Editing a minibinder against a Flavobacteriales thioredoxin family protein

Target sequence: MKKYWEKGISFEEYFKKIEEIVNKDEEKLTPAEKEMLEYYKLGAQRMSRMMKVYKPDEEQVKTLENKNFKGKILIISEGWCGDAGQTVPAVSLFFEGRNEVKIVYRDENPDLIDQFLTNGTRSIPIVVLLDENDGVIAHWGPRPAYGTELLKKYKADPENYPKEQFYNDLQVYYAKNRGYDVITEILDLI

Starting binder, 64 residues: DDDDDDEFKRLLFFFQQLLNFVIILIDLFGDDNDELLEAVISIRQIFMMEFNAFRKMKKKKKKQ

The two are predicted to dock like this:
Amino acid sequence: MKKYWEKGISFEEYFKKIEEIVNKDEEKLTPAEKEMLEYYKLGAQRMSRMMKVYKPDEEQVKTLENKNFKGKILIISEGWCGDAGQTVPAVSLFFEGRNEVKIVYRDENPDLIDQFLTNGTRSIPIVVLLDENDGVIAHWGPRPAYGTELLKKYKADPENYPKEQFYNDLQVYYAKNRGYDVITEILDLI
Amino acid sequence: DDDDDDEFKRLLFFFQQLLNFVIILIDLFGDDNDELLEAVISIRQIFMMEFNAFRKMKKKKKKQ
Repeated sequence: MKKYWEKGISFEEYFKKIEEIVNKDEEKLTPAEKEMLEYYKLGAQRMSRMMKVYKPDEEQVKTLENKNFKGKILIISEGWCGDAGQTVPAVSLFFEGRNEVKIVYRDENPDLIDQFLTNGTRSIPIVVLLDENDGVIAHWGPRPAYGTELLKKYKADPENYPKEQFYNDLQVYYAKNRGYDVITEILDLI
Repeated sequence: DDDDDDEFKRLLFFFQQLLNFVIILIDLFGDDNDELLEAVISIRQIFMMEFNAFRKMKKKKKKQ
């Protein structure tokens, strides 16, 4: 884990790089690049909103303090991921001033994400909980339990609950929950 | 396969942008606008379901 931790960037740098992508001139983009740009735009808006509205829950902060967690947080993410656009800012802002958080890109680190497969897939975001010596304590992701139940609903009946409705309901849930469930579930792993 | 798939993706992005915008409005005004949010979700569901059904029908005809 040490080599991936050393490659990690801050949330500030992660968000700045996304803003740079979003602000690029579209005239020279291929259709595929324009599609990816739309995912980055959605994510940037969601992260920007979270940066304005997110406040660490006082009881969750007390829980973290009582656990005396001295480790660090490594997030495997990509700026185009819809789940990451909500989870990455919540985790980063919750631990700000408490435990160090770094972010690495999934596609630059195939060997890393392959250690944390979700039902055989390279699903993101993944939050890796490290001790002070870069040992893996646990990992979390890619979604809180409610989001996983929405995914199961889609997979069970995609004709009557299509992928687009799943994506919409998931983003509504994240907007209302503001990372509360993500932080609860991460704290349960410490 | 081509133009219809692109139009479907454009509608998907449009409604996701609209959802982001509605959520920001709810944050700013502090009102419980769950009814507005549910209306936007319902309208999106109807449009996306009808458009996707039309896409699937055209793809079946092309395979013949």

The site on this thioredoxin family protein is mostly helical. One side runs from target Glu35 to Val53, the other from around Glu159 to Arg178. The binder's first helix reaches both sides, while its second lies along the latter. All structures and binding effects described here are computed, not measured.

The predicted effect of the first trial, L12F+L37N, is strongly favorable. Binder Leu12 touched only target Glu164, whereas Phe12 also reaches Tyr39 and Tyr167. Binder Gln16 gains contacts with target Tyr167 and Asn168, while Asn37 gives up the leucine's contact with target Val172. An aromatic ring settling against tyrosines is a plausible explanation, though the edits are not tested separately. Both are carried forward as the current lead.

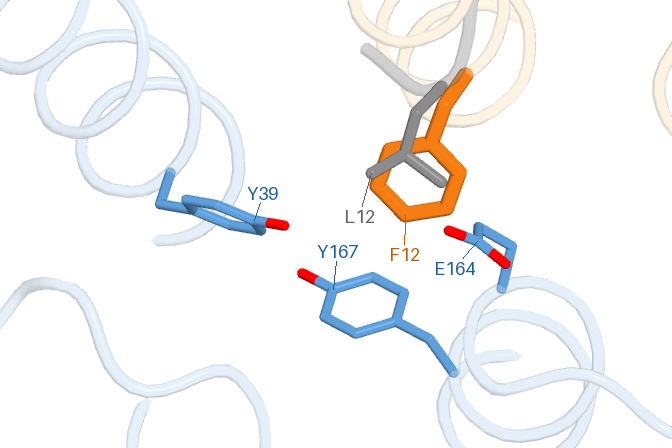
L12F beside target Tyr39, Glu164 and Tyr167, with the old side chain gray, the new one orange and the target's residues blue. Throughout, dashed lines are the polar contacts of just the one model drawn; the text counts only contacts that most of the models share.

With F8H+F47H engineered in, the target is predicted to find the binder a looser partner. Both histidines still lie against target Glu164, and His8 adds a hydrogen bond, but binder Gln16 loses target Tyr167. Smaller, more polar rings may cover this surface less well.

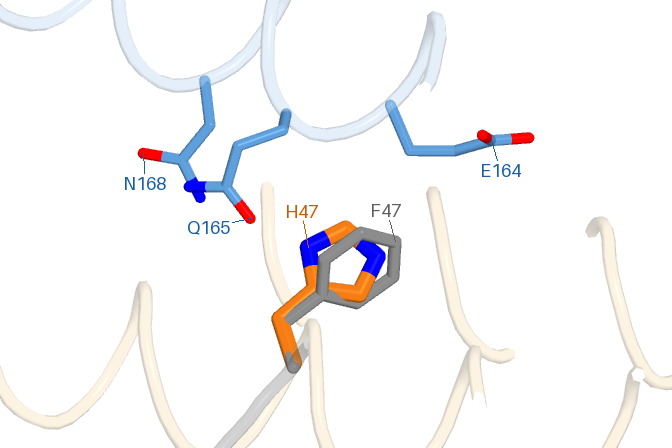
F47H with target Glu164, Gln165 and Asn168.

Relative to the current lead, F8Y+L19M seems to disfavor complex formation in the model. Binder Tyr8 hydrogen-bonds to target Glu164, and Met19 keeps the leucine's contact with target Val172. Binder Phe12 loses Glu164, however, so the new bond may come at a neighbor's expense.

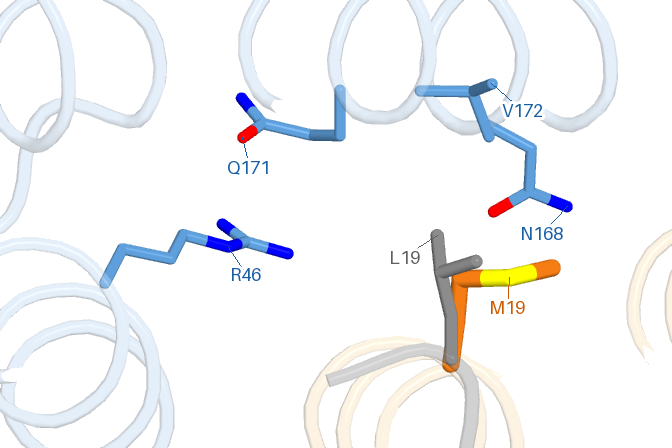
L19M with target Arg46, Asn168, Gln171 and Val172.

Given F12Q+Q16E, the model expects greatly diminished binding. Binder Gln12 only grazes target Glu164 and Tyr167 and no longer reaches Tyr39. Binder Glu16 forms a salt bridge with target Arg46 but loses Tyr167 and Asn168. The charge pair apparently cannot replace the ring's packing and the amide's hydrogen bonding.

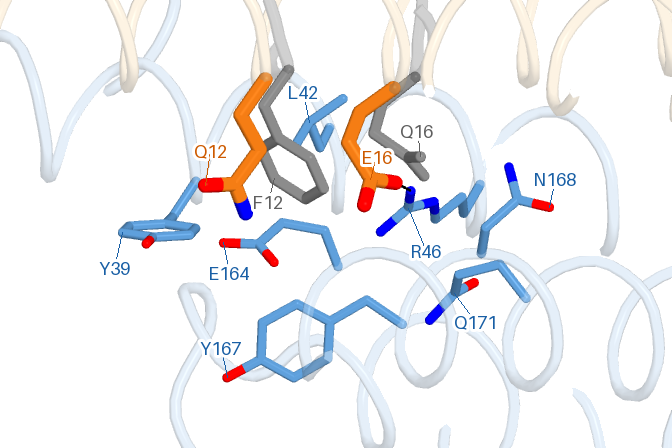
F12Q+Q16E with target Tyr39, Leu42, Arg46, Glu164, Tyr167, Asn168 and Gln171.

V40T+R55L produces looser predicted binding. Binder Thr40 still meets target Val172, now bringing a hydroxyl to a nonpolar partner. Binder Leu55 cannot make the arginine's salt bridge and backbone hydrogen bond with target Glu159. Either change could outweigh the new contacts from binder Leu36 and Asn37 to target Lys176.

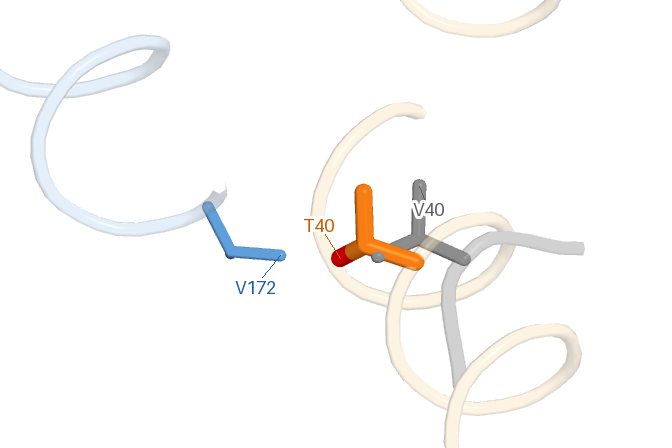
V40T with target Val172.

The computed effect of F8I+Q16M on binding is unfavorable. Binder Ile8 has no lasting contact with the target. Binder Met16 lies against target Leu42, Asn168 and Gln171, but the glutamine's hydrogen bonds to Arg46 and Asn168 are gone, suggesting that filling this space is not enough.

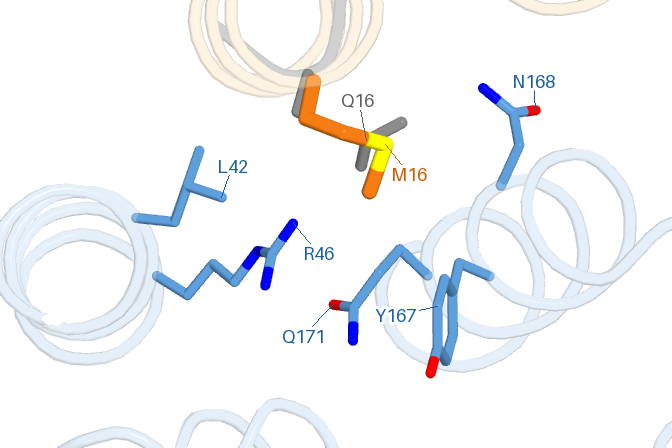
Q16M with target Leu42, Arg46, Tyr167, Asn168 and Gln171.

Put F13I+Q17R into the binder and the target is expected to find it a much looser partner. Binder Phe13 spanned target Glu35, Glu38, Tyr39 and Leu42, while isoleucine reaches only Glu38. Binder Arg17 pairs with Glu38, but sits near the like charge of target Lys41 and gives up the glutamine's contacts with Leu42 and Gln45. Lost packing and repulsion may both contribute.

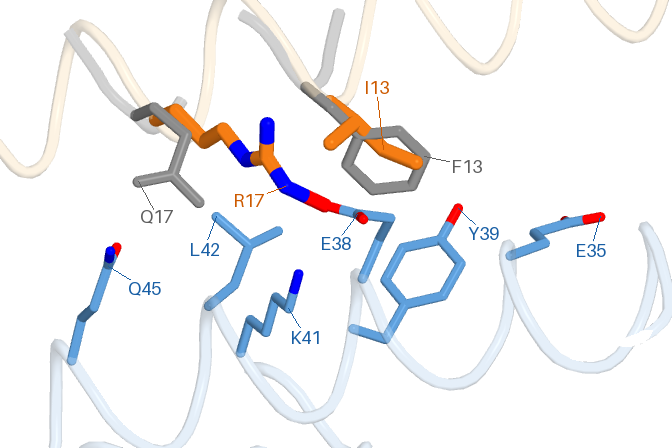
F13I+Q17R with target Glu35, Glu38, Tyr39, Lys41, Leu42 and Gln45.

Against the current lead, K9R+L19I is predicted to disfavor the complex. Binder Arg9 preserves the salt bridge to target Glu35, but Ile19 only brushes target Val172, and binder Phe12 loses target Tyr39. Isoleucine branches nearer the backbone than leucine and may fit less well here.

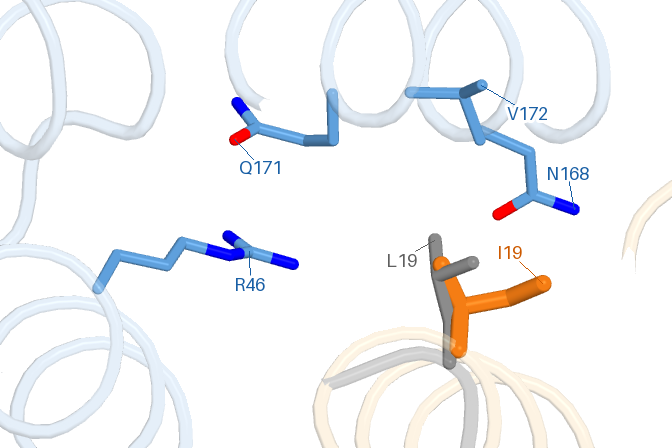
L19I with target Arg46, Asn168, Gln171 and Val172.

For Q16H alone, the model expects diminished binding. Binder His16 retains target Leu42, Tyr167 and the hydrogen bond to Arg46, but loses the one to Asn168. Binder Gln17 also switches its hydrogen bond from target Gln45 to Glu38. A rigid ring seems less able than a flexible amide to link the two sides of the site.

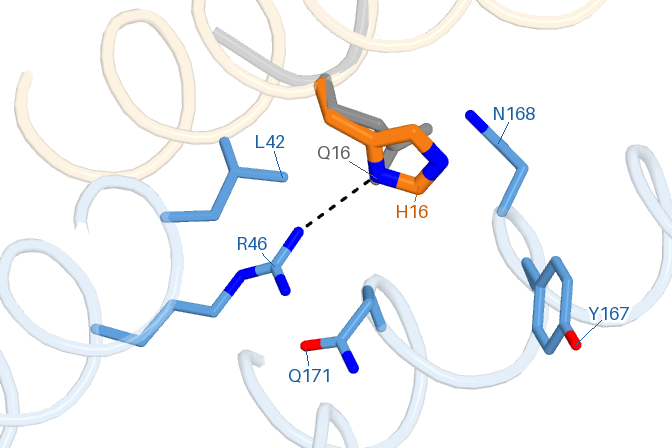
Q16H with target Leu42, Arg46, Tyr167, Asn168 and Gln171.

F8M+D27Q gives much looser predicted binding. The variant cannot be placed reliably, so its contacts are unknown. In the current lead, binder Phe8 rests on target Glu164 and Asp27 forms salt bridges with target Arg49 and Arg178. Neutral glutamine cannot supply that charge, a plausible cost that this pair does not isolate.

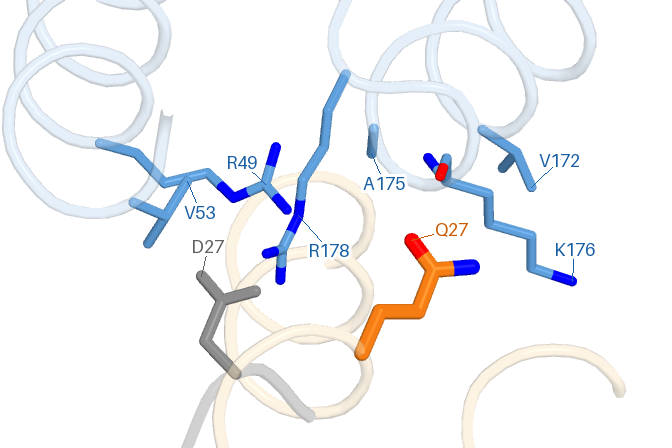
D27Q, laid onto the earlier design's pose, with target Arg49, Val53, Val172, Ala175, Lys176 and Arg178.

On its own, F8Y has an unfavorable predicted effect. Binder Tyr8 again hydrogen-bonds to target Glu164, but binder Gln16 loses target Tyr167 and Asn168, and binder Asn20 packs less against target Arg46. The hydroxyl may be nudging the helix out of place. The earlier decline with F8Y+L19M therefore need not be due to the methionine.

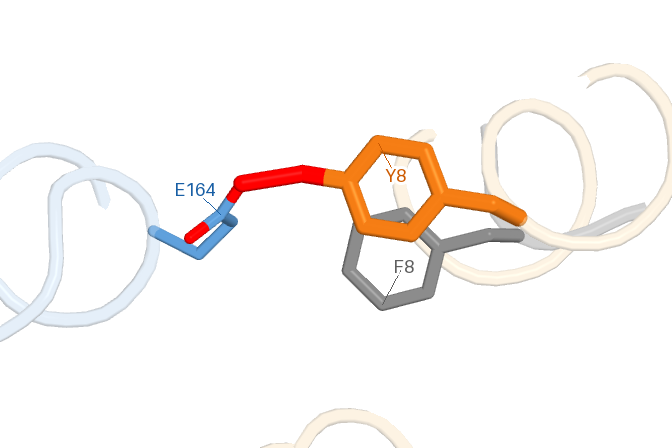
F8Y with target Glu164.

With I23F built in, the target should find the binder a tighter partner, according to the model. Binder Phe23 keeps the isoleucine's contacts with target Arg49 and Ala175 and extends to Val172 and Lys176. The broad ring probably covers more nonpolar surface, including the aliphatic stems of the arginine and lysine. I23F joins the current lead.

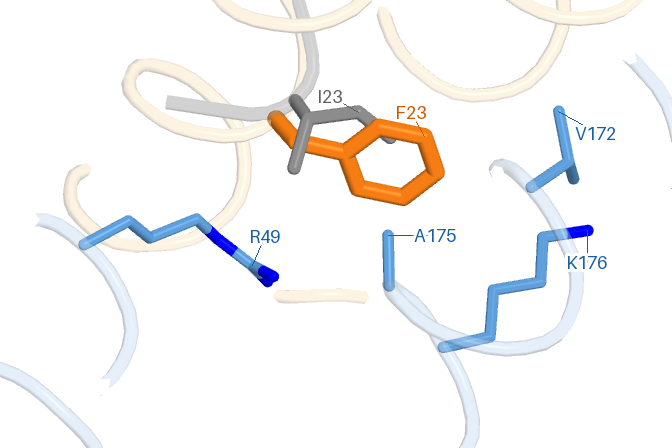
I23F with target Arg49, Val172, Ala175 and Lys176.

Relative to this new lead, L19I+R44N appears to disfavor the modelled complex. Binder Ile19 again makes only glancing contact. Binder Asn44 hydrogen-bonds to target Asn168 and escapes the arginine's closeness to target Lys153, but forfeits the salt bridge to Asp169 and the packing on Gln165. The lost contacts seem to outweigh any relief from repulsion.

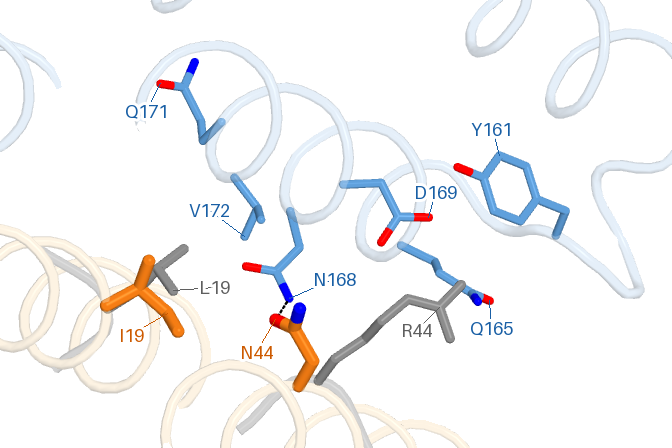
L19I+R44N with target Tyr161, Gln165, Asn168, Asp169, Gln171 and Val172.

Given L28E, the model expects essentially unaltered binding. Neither side chain at binder position 28 stays in contact with the target, which probably explains the indifference. The current lead keeps its leucine.

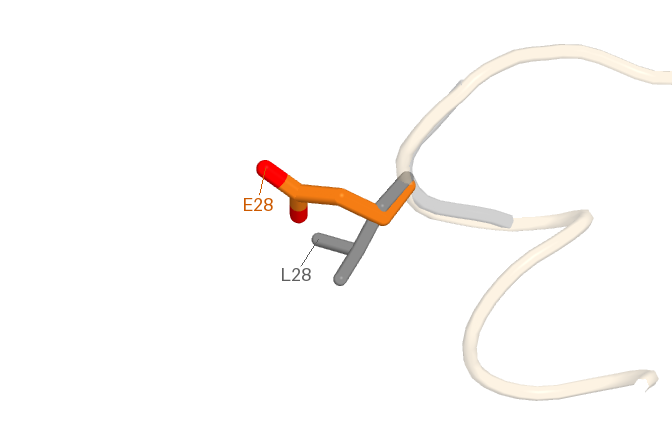
L28E, with no target residue close enough to be drawn.

L19F+R55Y produces looser binding in the prediction. Binder Phe19 adds target Asn168 to its Val172 contact, while Tyr55 trades target Glu159 for Pro162 and a hydrogen bond to Glu164. Contacts along the second helix reshuffle, with binder Val40 losing Val172 and Met48 losing Pro162. The new rings may displace as much packing as they add, and the salt bridge is gone too.

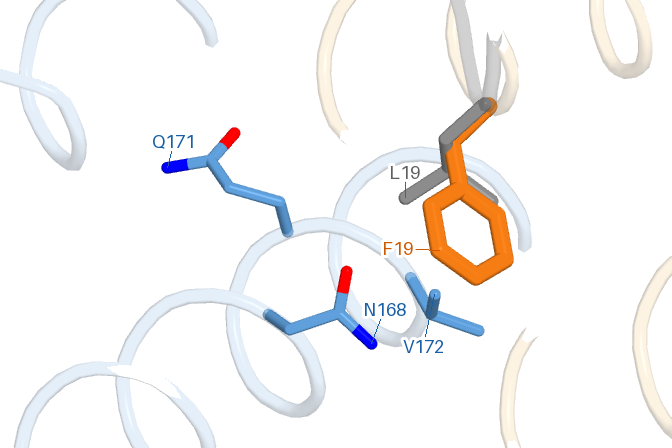
L19F with target Asn168, Gln171 and Val172.

The predicted effect of K9G+Q16Y is strongly unfavorable. No dependable pose emerges, so any explanation rests on the old contacts. Glycine removes binder Lys9's salt bridge to target Glu35 and tends to destabilize helices, while tyrosine may be too bulky for the space binder Gln16 occupies.

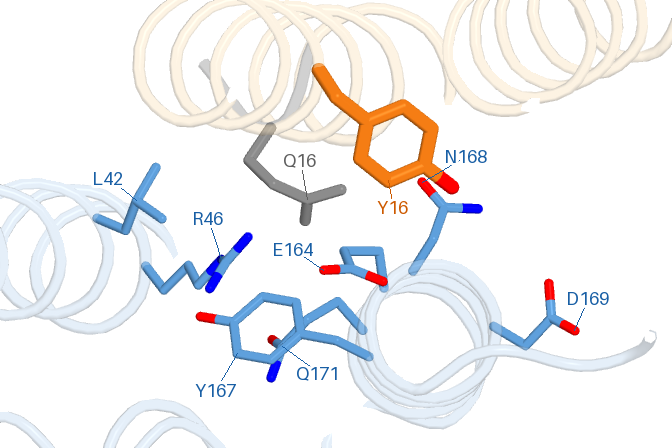
Q16Y, laid onto the earlier design's pose, with target Leu42, Arg46, Glu164, Tyr167, Asn168, Asp169 and Gln171.

If Q16H is introduced now, alongside binder Phe23, the target is predicted to find a far looser partner. The pose shifts and binder His16 has no persistent contact. Binder Phe12 loses target Glu164, and Arg55 loses its backbone hydrogen bond to target Glu159. This supports a role for the glutamine in seating the binder, though the contacts do not explain why the penalty is larger this time.

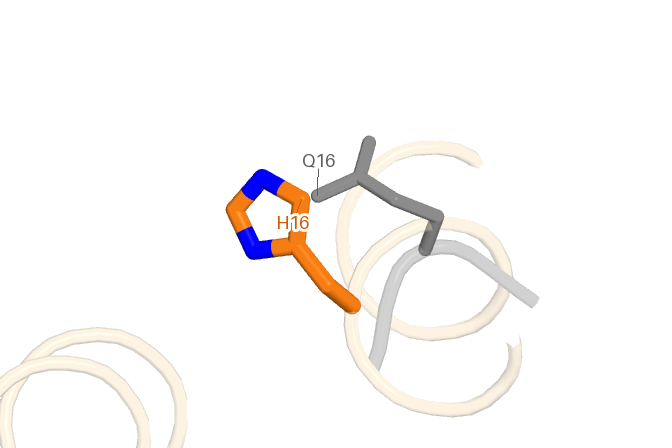
Q16H, with the old binder laid onto the new pose and no target residue close enough to be drawn.

Relative to the current lead, M57R seems to leave predicted complex formation about the same. Binder position 57, on the second helix, has no regular target partner as either methionine or arginine, and the edit is not kept.

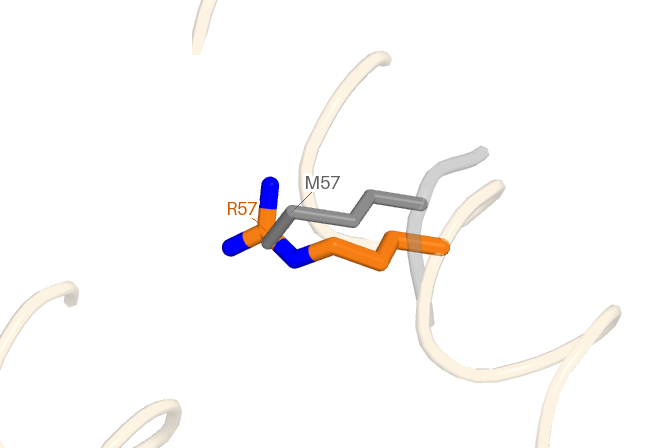
M57R, with no target residue close enough to be drawn.

The best design overall carries L12F+L37N+I23F. It is predicted to bind far better than the start, with a confidently modelled interface.

Final sequence: DDDDDDEFKRLFFFFQQLLNFVFILIDLFGDDNDELNEAVISIRQIFMMEFNAFRKMKKKKKKQ

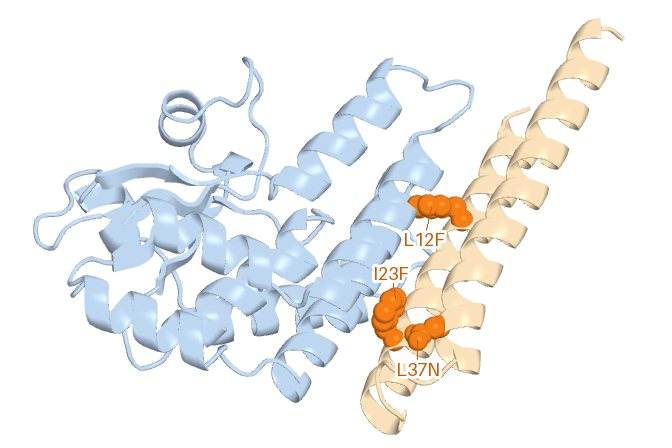
The whole final complex, target pale blue and binder pale orange, with side chains that differ from the start as orange spheres.

For this target, the predictions favor broad aromatic packing along the binder's first helix. Phe12 meets target Tyr39 and Tyr167, Phe13 covers the surface from Glu35 to Leu42, and Phe23 spans Arg49, Val172, Ala175 and Lys176. Among these rings they favor glutamine at binder position 16, hydrogen-bonded to target Arg46 and Asn168, with the amides of binder Gln17 and Asn20 engaging target Gln45. Phenylalanine is preferred at binder position 8, and no design replacing Leu19 does better.

Around that core, the favored designs keep complementary charges: binder Lys9 with target Glu35, Asp27 with Arg49 and Arg178, Arg44 with Asp169, and Arg55 with Glu159. The single edits speak most directly for binder Phe8, Gln16 and Phe23, while the other preferences rest on paired edits or modelled contacts. The predictions argue against shrinking the aromatic residues, replacing Gln16, or giving up an established contact for a new hydrogen bond or salt bridge. Edits away from the interface, at binder positions 28 and 57, offer no predicted gain.